Nanobody variants against an Acinetobacter HTH iclR-type domain-containing protein

The target was an HTH iclR-type domain-containing protein from Acinetobacter.

Target sequence: MNPNQKSVSNQVLAVGRTIGVLKFAVNETKPFQVSDVAKSVNDVNSFTVLRYIKTLIELGYIEKTTCFKYQATSLAKELINVSH

Starting nanobody, numbered sequentially along the chain: QVQLVESGGGLVQVGGSLRLSCVVSGSIPSLGLMGWYRQAPGKRREMVADIAVLGLTLYAGSVKGRFTISRDNAKKTSYLQMNNVKPEDTGVYYCRLNTWGDYWGQGTQVTVSS

Predicted starting complex, target first:
Amino acid sequence: MNPNQKSVSNQVLAVGRTIGVLKFAVNETKPFQVSDVAKSVNDVNSFTVLRYIKTLIELGYIEKTTCFKYQATSLAKELINVSH
Amino acid sequence: QVQLVESGGGLVQVGGSLRLSCVVSGSIPSLGLMGWYRQAPGKRREMVADIAVLGLTLYAGSVKGRFTISRDNAKKTSYLQMNNVKPEDTGVYYCRLNTWGDYWGQGTQVTVSS
Repeated sequence: MNPNQKSVSNQVLAVGRTIGVLKFAVNETKPFQVSDVAKSVNDVNSFTVLRYIKTLIELGYIEKTTCFKYQATSLAKELINVSH
Repeated sequence: QVQLVESGGGLVQVGGSLRLSCVVSGSIPSLGLMGWYRQAPGKRREMVADIAVLGLTLYAGSVKGRFTISRDNAKKTSYLQMNNVKPEDTGVYYCRLNTWGDYWGQGTQVTVSS
């Protein structure tokens, strides 16, 4: 990955990646694992994906289920999928 | 370790108001999603309201416009303001904290009398 391709950009890549994880979570109908996210959104680094999931849990947008799986909270689904 | 303690339950007349409080005690690295749930006798526990760390809220349709959830992150506390209560609001009210674990209070009884 070439994160410095635009040297004058102030883009914070972690923001975009975290939004991608949230969008993945909201679109899932079943609980998912870190590996599901890594394959779909960012296939290279599961530890990085877990960091984003951790942040979303602490903000209240993802919740951990009973078996090392995760799902979007109803609140997160309302945030992303409120269409009018 | 982590404990959730509800207070403020009791008897309230139809159309009245009641304010529930839930204090999180113990060592916890972050707060996460806070919420209130309720269970009437013989029924399943149902969501009443959720509130995210930054204040976004979600309400059950049956309480929307009558109940208000709020939180004070510095005090590790959530509140449920119940206005214009109805007989169907009777039940045990549980506070919930979901962060890296799923934590529940022991519940506080709310009884709406006519």

All structures and effects on binding below were computed rather than measured, and are at best reasonable guesses.

1. L58K/W100L altered two loops of the starting design, the first template. Binder L58 in CDR2 had rested against target S74 and E78, while W100 in CDR3 lay on target K54 and I57 and hydrogen-bonded to E58. Relative to the template, the pair made the predicted interaction weaker. The mutant could not be placed reliably on the target, so its contacts could not show which change was responsible.

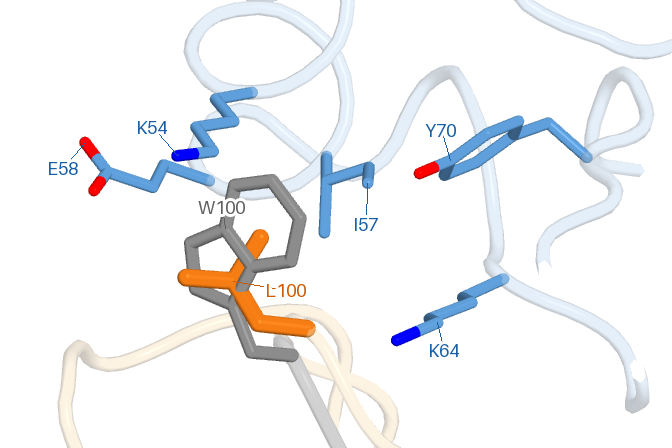
W100L near target K54, I57, E58, K64 and Y70, with the old side chain in gray, the new one in orange and target residues in blue. These views use one predicted model apiece and draw its polar contacts as dashes; the description keeps to bonds found in a majority of the models.

2. L33P replaced a CDR1 leucine that sat against target G60 and T73. The change greatly decreased the binder's predicted affinity, and no dependable bound structure emerged. Proline has less reach than leucine and constrains the backbone, so it may have cost both contact and loop shape.

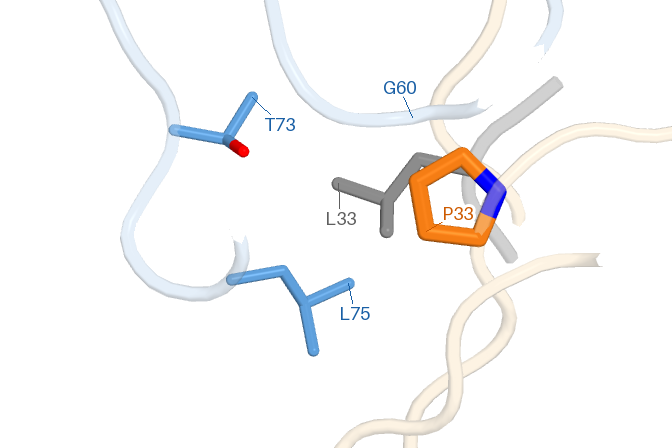
L33P beside target G60, T73 and L75.

3. R96T exchanged a CDR3 arginine that formed a salt bridge with target E63. This mutant was predicted to be a far weaker binder than the template. Its position on the target was uncertain, but a short, neutral threonine cannot form a salt bridge, and E63 was probably left without a charged partner.

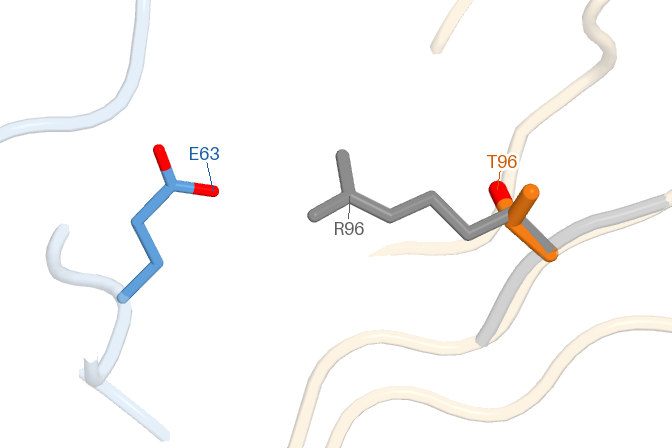
R96T laid onto the template's pose, with target E63.

4. L56F/L58D changed two CDR2 leucines, the first touching target L75 and L79 and the second target S74 and E78. In the prediction, the pair seemed to hurt binding badly, and gave no trustworthy complex. Aspartate may have been repelled by target E78, or phenylalanine may have crowded the helix; the two effects were not separated.

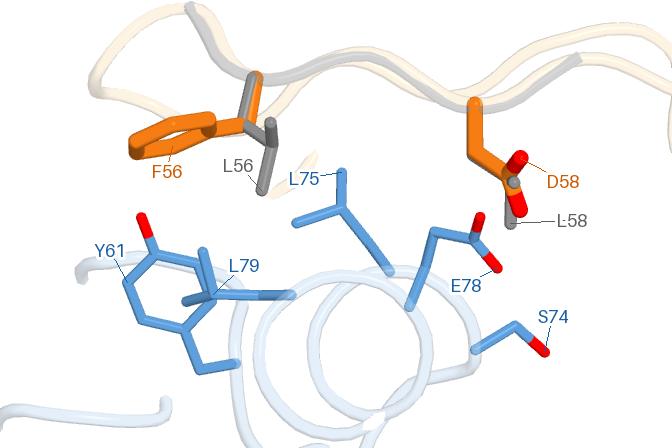
L56F/L58D laid onto the template's pose, with target Y61, S74, L75, E78 and L79.

5. L58F/N98D altered the leucine beside target S74 and E78, along with a CDR3 asparagine that only grazed target I57, E63 and K64. Together they made the computed interaction much weaker than the template's. The binding geometry was unresolved. A new negative charge near target E63 was one plausible cause, and the bulk of the ring another.

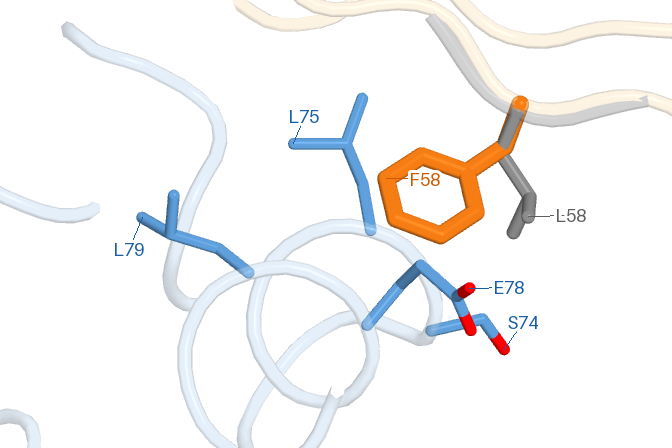
L58F laid onto the template's pose, with target S74, L75, E78 and L79.

6. N98R changed only that asparagine, with its marginal contact to target I57, E63 and K64. The change increased predicted affinity, and this mutant became the template. R98 formed a salt bridge with target E63, while binder R96 lost its own. The bridge had therefore moved, which suggested that position 98 offered a better approach to the same carboxylate.

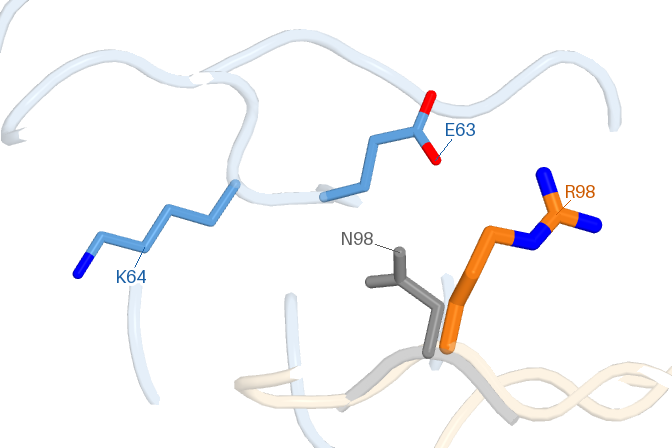
N98R with target E63 and K64.

7. L33Y/R98W put aromatic rings in place of the leucine on target G60 and T73 and the arginine paired with target E63. The mutant was modelled as a weaker binder than the template. Y33 kept the leucine's contacts, reached target L75 and hydrogen-bonded to E63, while W98 lay against target I57, E63 and K64. Binder D50 also took over from L56 in touching target L75. The added contacts apparently did not make up for the lost salt bridge, although the tyrosine may have carried its own cost.

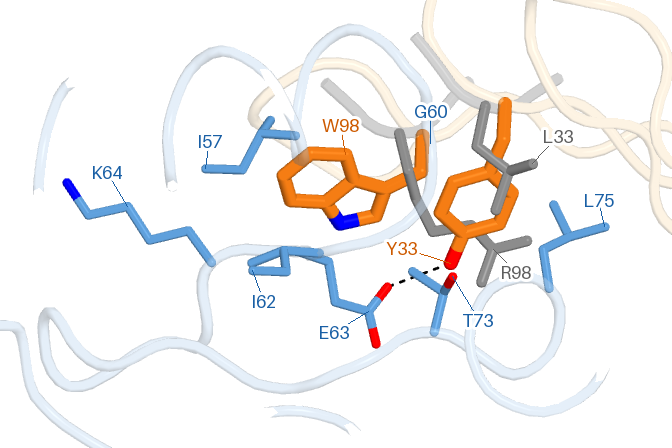
L33Y/R98W among target I57, G60, E63, K64, T73 and L75.

8. R98M swapped the arginine bridging to target E63 for a long, uncharged side chain. It seemed to hurt predicted binding severely. M98 still touched E63 but could not pair with its charge. This single change was good evidence that filling the space was not enough, and that the charge probably mattered.

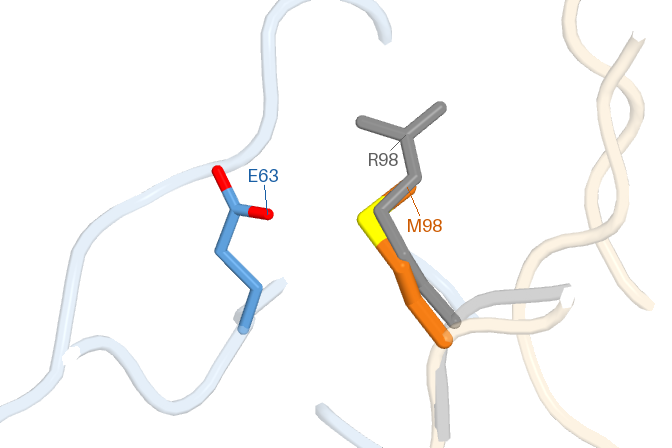
R98M next to target E63.

9. W100L shrank the CDR3 residue that, in this template, covered target K54, I57 and K64. The predicted interaction was neither clearly stronger nor weaker, and the template was retained. L100 still met target K54 and I57, while binder L54 lost contact with target L59. The large ring thus appeared dispensable. That cast suspicion on L58K in mutant 1, though the template there was different.

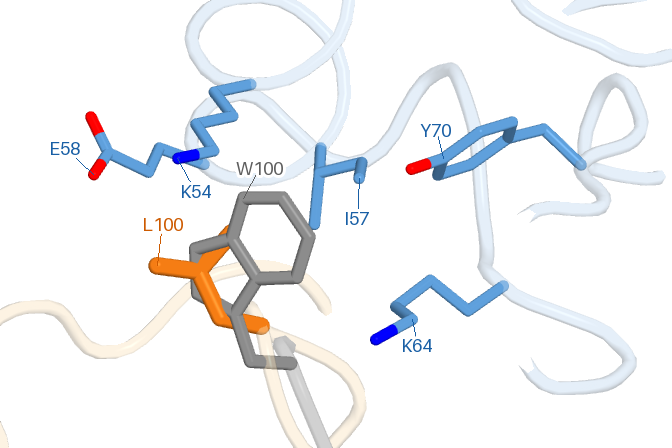
W100L with target K54, I57, E58, K64 and Y70.

10. L56T/L58E placed polar residues where binder leucines had met target L75 and L79, and S74 and E78, respectively. The pair sharply decreased computed affinity. T56 hydrogen-bonded to target Y61 and touched L75, but no longer L79. The binder's new E58 lay against target S74 and L75, close to the like charge of target E78, and several contacts shifted elsewhere. Repulsion was a likely contributor, as proposed for mutant 4, though the shorter threonine could have shared the blame.

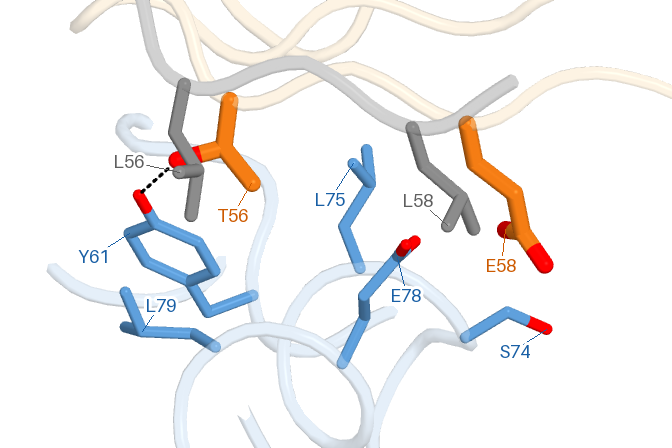
L56T/L58E facing target Y61, S74, L75, E78 and L79.

11. T99W enlarged a CDR3 threonine that scarcely reached target I57. The result was expected to be a weaker binder than the template. W99 touched and hydrogen-bonded to target E58, which also gained a contact from binder L31 and a backbone hydrogen bond from G32. Meanwhile binder S30 left target E58, and L33 left target G60. The ring may have disturbed the seating of CDR1 at a cost greater than the new bonds repaid.

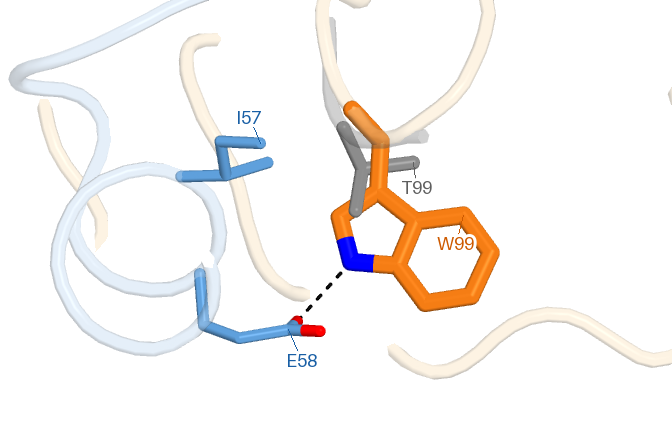
T99W beside target I57 and E58.

12. A52N/W100H changed a CDR2 alanine against target Y61 and L75, and the tryptophan over target K54, I57 and K64. The pair seemed to help predicted binding, and both changes joined N98R in the template. N52 hydrogen-bonded to target Y61 and the backbone of L59 while still touching L75. H100 lay on target K54, I57 and E58, with a hydrogen bond to E58. Either set of polar contacts could have explained the gain.

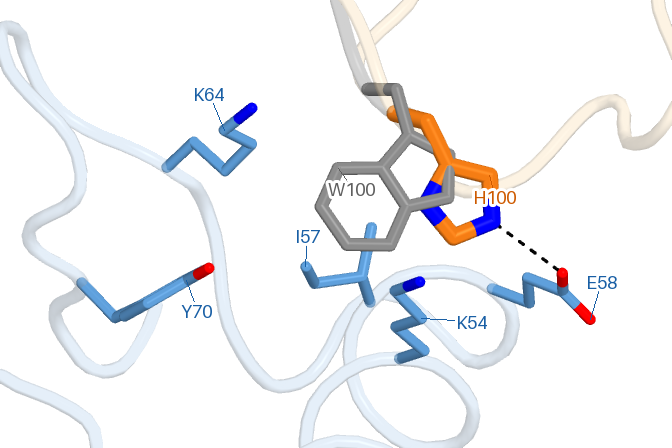
W100H with target K54, I57, E58, K64 and Y70.

13. S30N/R98K altered the CDR1 serine touching target E58 and the arginine that both leaned on and bridged to target E63. Relative to the template, the modelled interaction became weaker. N30 still touched E58, and K98 kept the salt bridge but less of the close contact. Binder L33 lost target G60, and binder L54 moved from target L59 to Y61. Lysine may have been an imperfect substitute for arginine's broad, flat charged group, but neither change was tested alone.

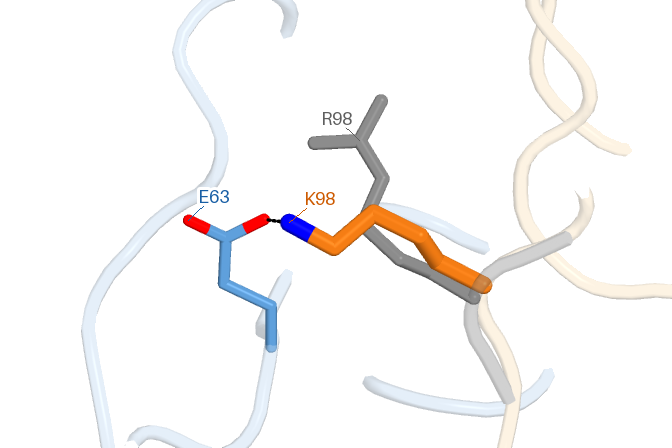
R98K next to target E63.

14. S30K put a positive charge in place of the serine beside target E58. The change did not appreciably alter predicted affinity and was not carried forward. K30 touched E58 without forming a salt bridge. Placing opposite charges near each other was apparently not enough, perhaps because the flexible lysine remained largely in solvent.

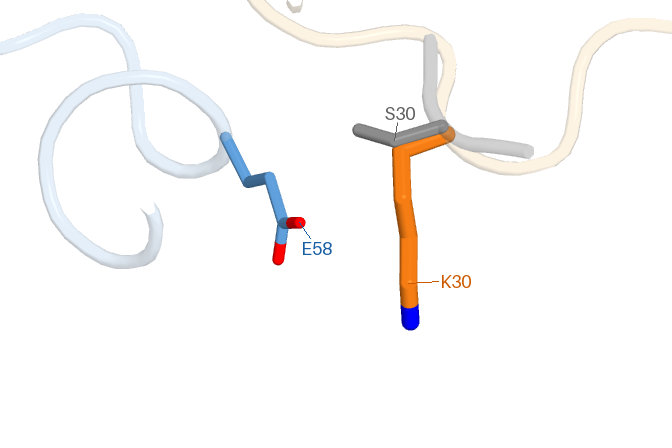
S30K next to target E58.

15. L33I/R98K made two conservative changes, at the leucine on target G60 and T73 and the arginine on target E63. The mutant was computed to be a far weaker binder than the template. Yet I33 kept both contacts and added target L75, and K98 retained both its contact and its salt bridge with E63. Binder N52 did lose target L75, but the contacts did not explain so large a drop. Comparison with mutant 13, which shared R98K, hinted that isoleucine's branching fitted position 33 poorly.

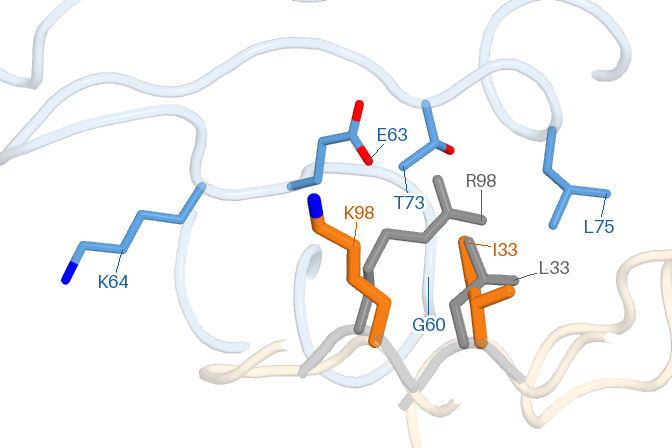
L33I/R98K among target G60, E63, K64, T73 and L75.

16. L33Y/T57M changed the same leucine against target G60 and T73, plus a CDR2 threonine that just brushed target L75. The pair seemed to hurt predicted binding greatly, leaving no reliable arrangement of the two proteins. Tyrosine may have been too large for a site so near the target's backbone, though a contribution from methionine could not be excluded.

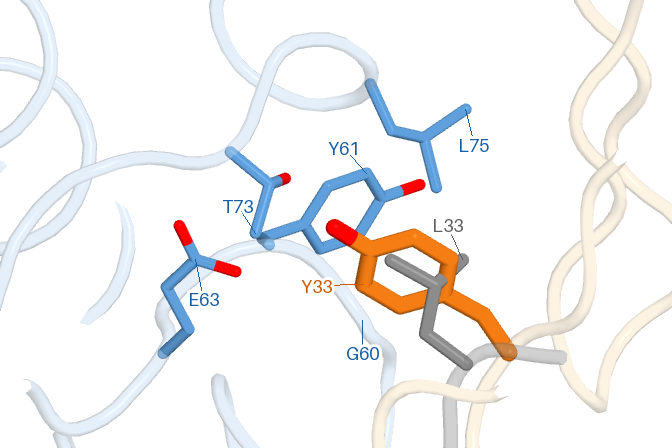
L33Y with target G60, Y61, E63, T73 and L75.

17. G32V/L33F enlarged adjacent CDR1 residues: a glycine in faint contact with target I57 and E58, and the leucine on target G60 and T73. The changes made the predicted interaction far weaker than the template's. New contacts could not be assigned with confidence. Added bulk may have held the loop away from the target, or valine may have disfavored a backbone shape that glycine allowed.

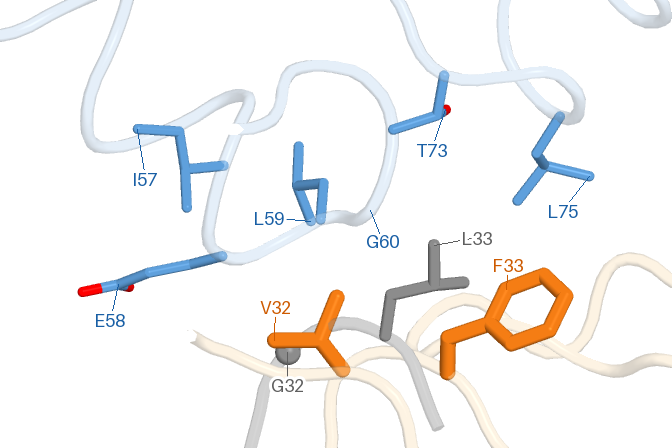
G32V/L33F near target I57, E58, L59, G60, T73 and L75.

18. N52A/L56E restored alanine in place of the asparagine that bonded to target L59 and Y61 and touched L75, and replaced the leucine lying on target Y61, L75 and L79. The pair increased predicted affinity, and the mutant became the template. E56 kept all of the leucine's partners and hydrogen-bonded to Y61, while A52 touched L75. Binder V53 regained its backbone hydrogen bond with target L59, and R98 sat less closely on target E63 but kept the salt bridge. The changes may have cooperated, with glutamate taking over the bond to Y61 and the smaller alanine letting the backbones meet.

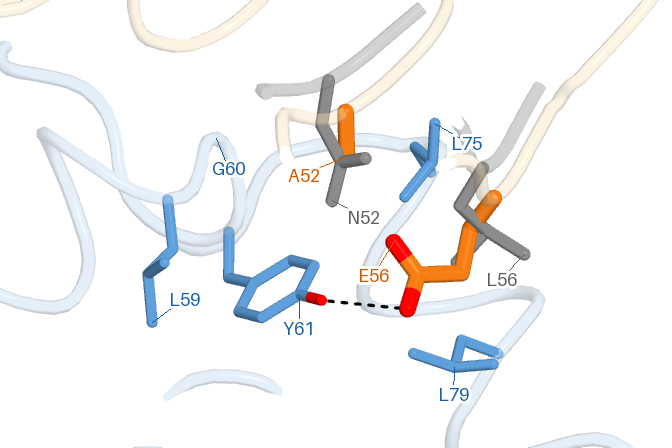
N52A/L56E with target L59, G60, Y61, L75 and L79.

The best design overall was mutant 18, which differed from the start by L56E/N98R/W100H. It was predicted to bind far better than the starting nanobody, and its interface was modelled with confidence.

Final sequence: QVQLVESGGGLVQVGGSLRLSCVVSGSIPSLGLMGWYRQAPGKRREMVADIAVLGETLYAGSVKGRFTISRDNAKKTSYLQMNNVKPEDTGVYYCRLRTHGDYWGQGTQVTVSS

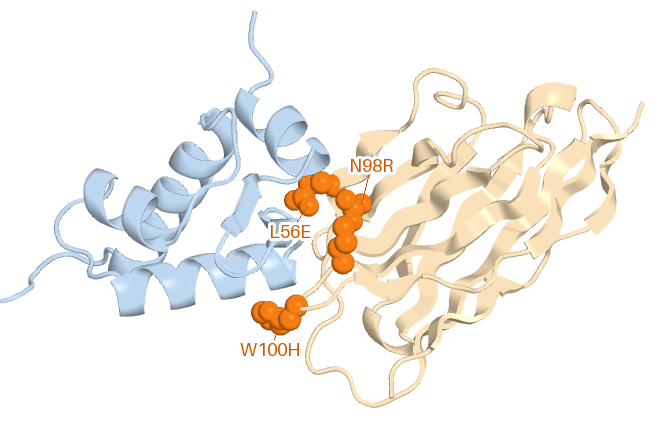
The whole final complex, with the target in pale blue, the binder in pale orange and the side chains that differ from the start as orange spheres.

In CDR3, the predictions favored a positive partner for target E63, best supplied by arginine at binder position 98. Methionine there was far poorer, and lysine and tryptophan appeared only in losing pairs. Position 100 was more tolerant: tryptophan, leucine and histidine all covered target K54 and I57, and the retained histidine also hydrogen-bonded to target E58.

In CDR1, they favored leucine at position 33 against target G60 and T73. Every mutant that replaced it fared worse, although only proline was tested alone. Position 30, beside target E58, accepted serine or lysine about equally.

In CDR2, the favored combination was a small alanine at 52, a backbone hydrogen bond from V53 to target L59, and glutamate at 56, which bonded to target Y61 while lying along L75 and L79. Leucine remained the choice at 58, against target S74, L75 and E78, though its replacements were all tested alongside other changes.

The predictions argued for avoiding acidic side chains facing target E63 or E78, tryptophan at binder position 99 and, less certainly, extra bulk at positions 32 and 33.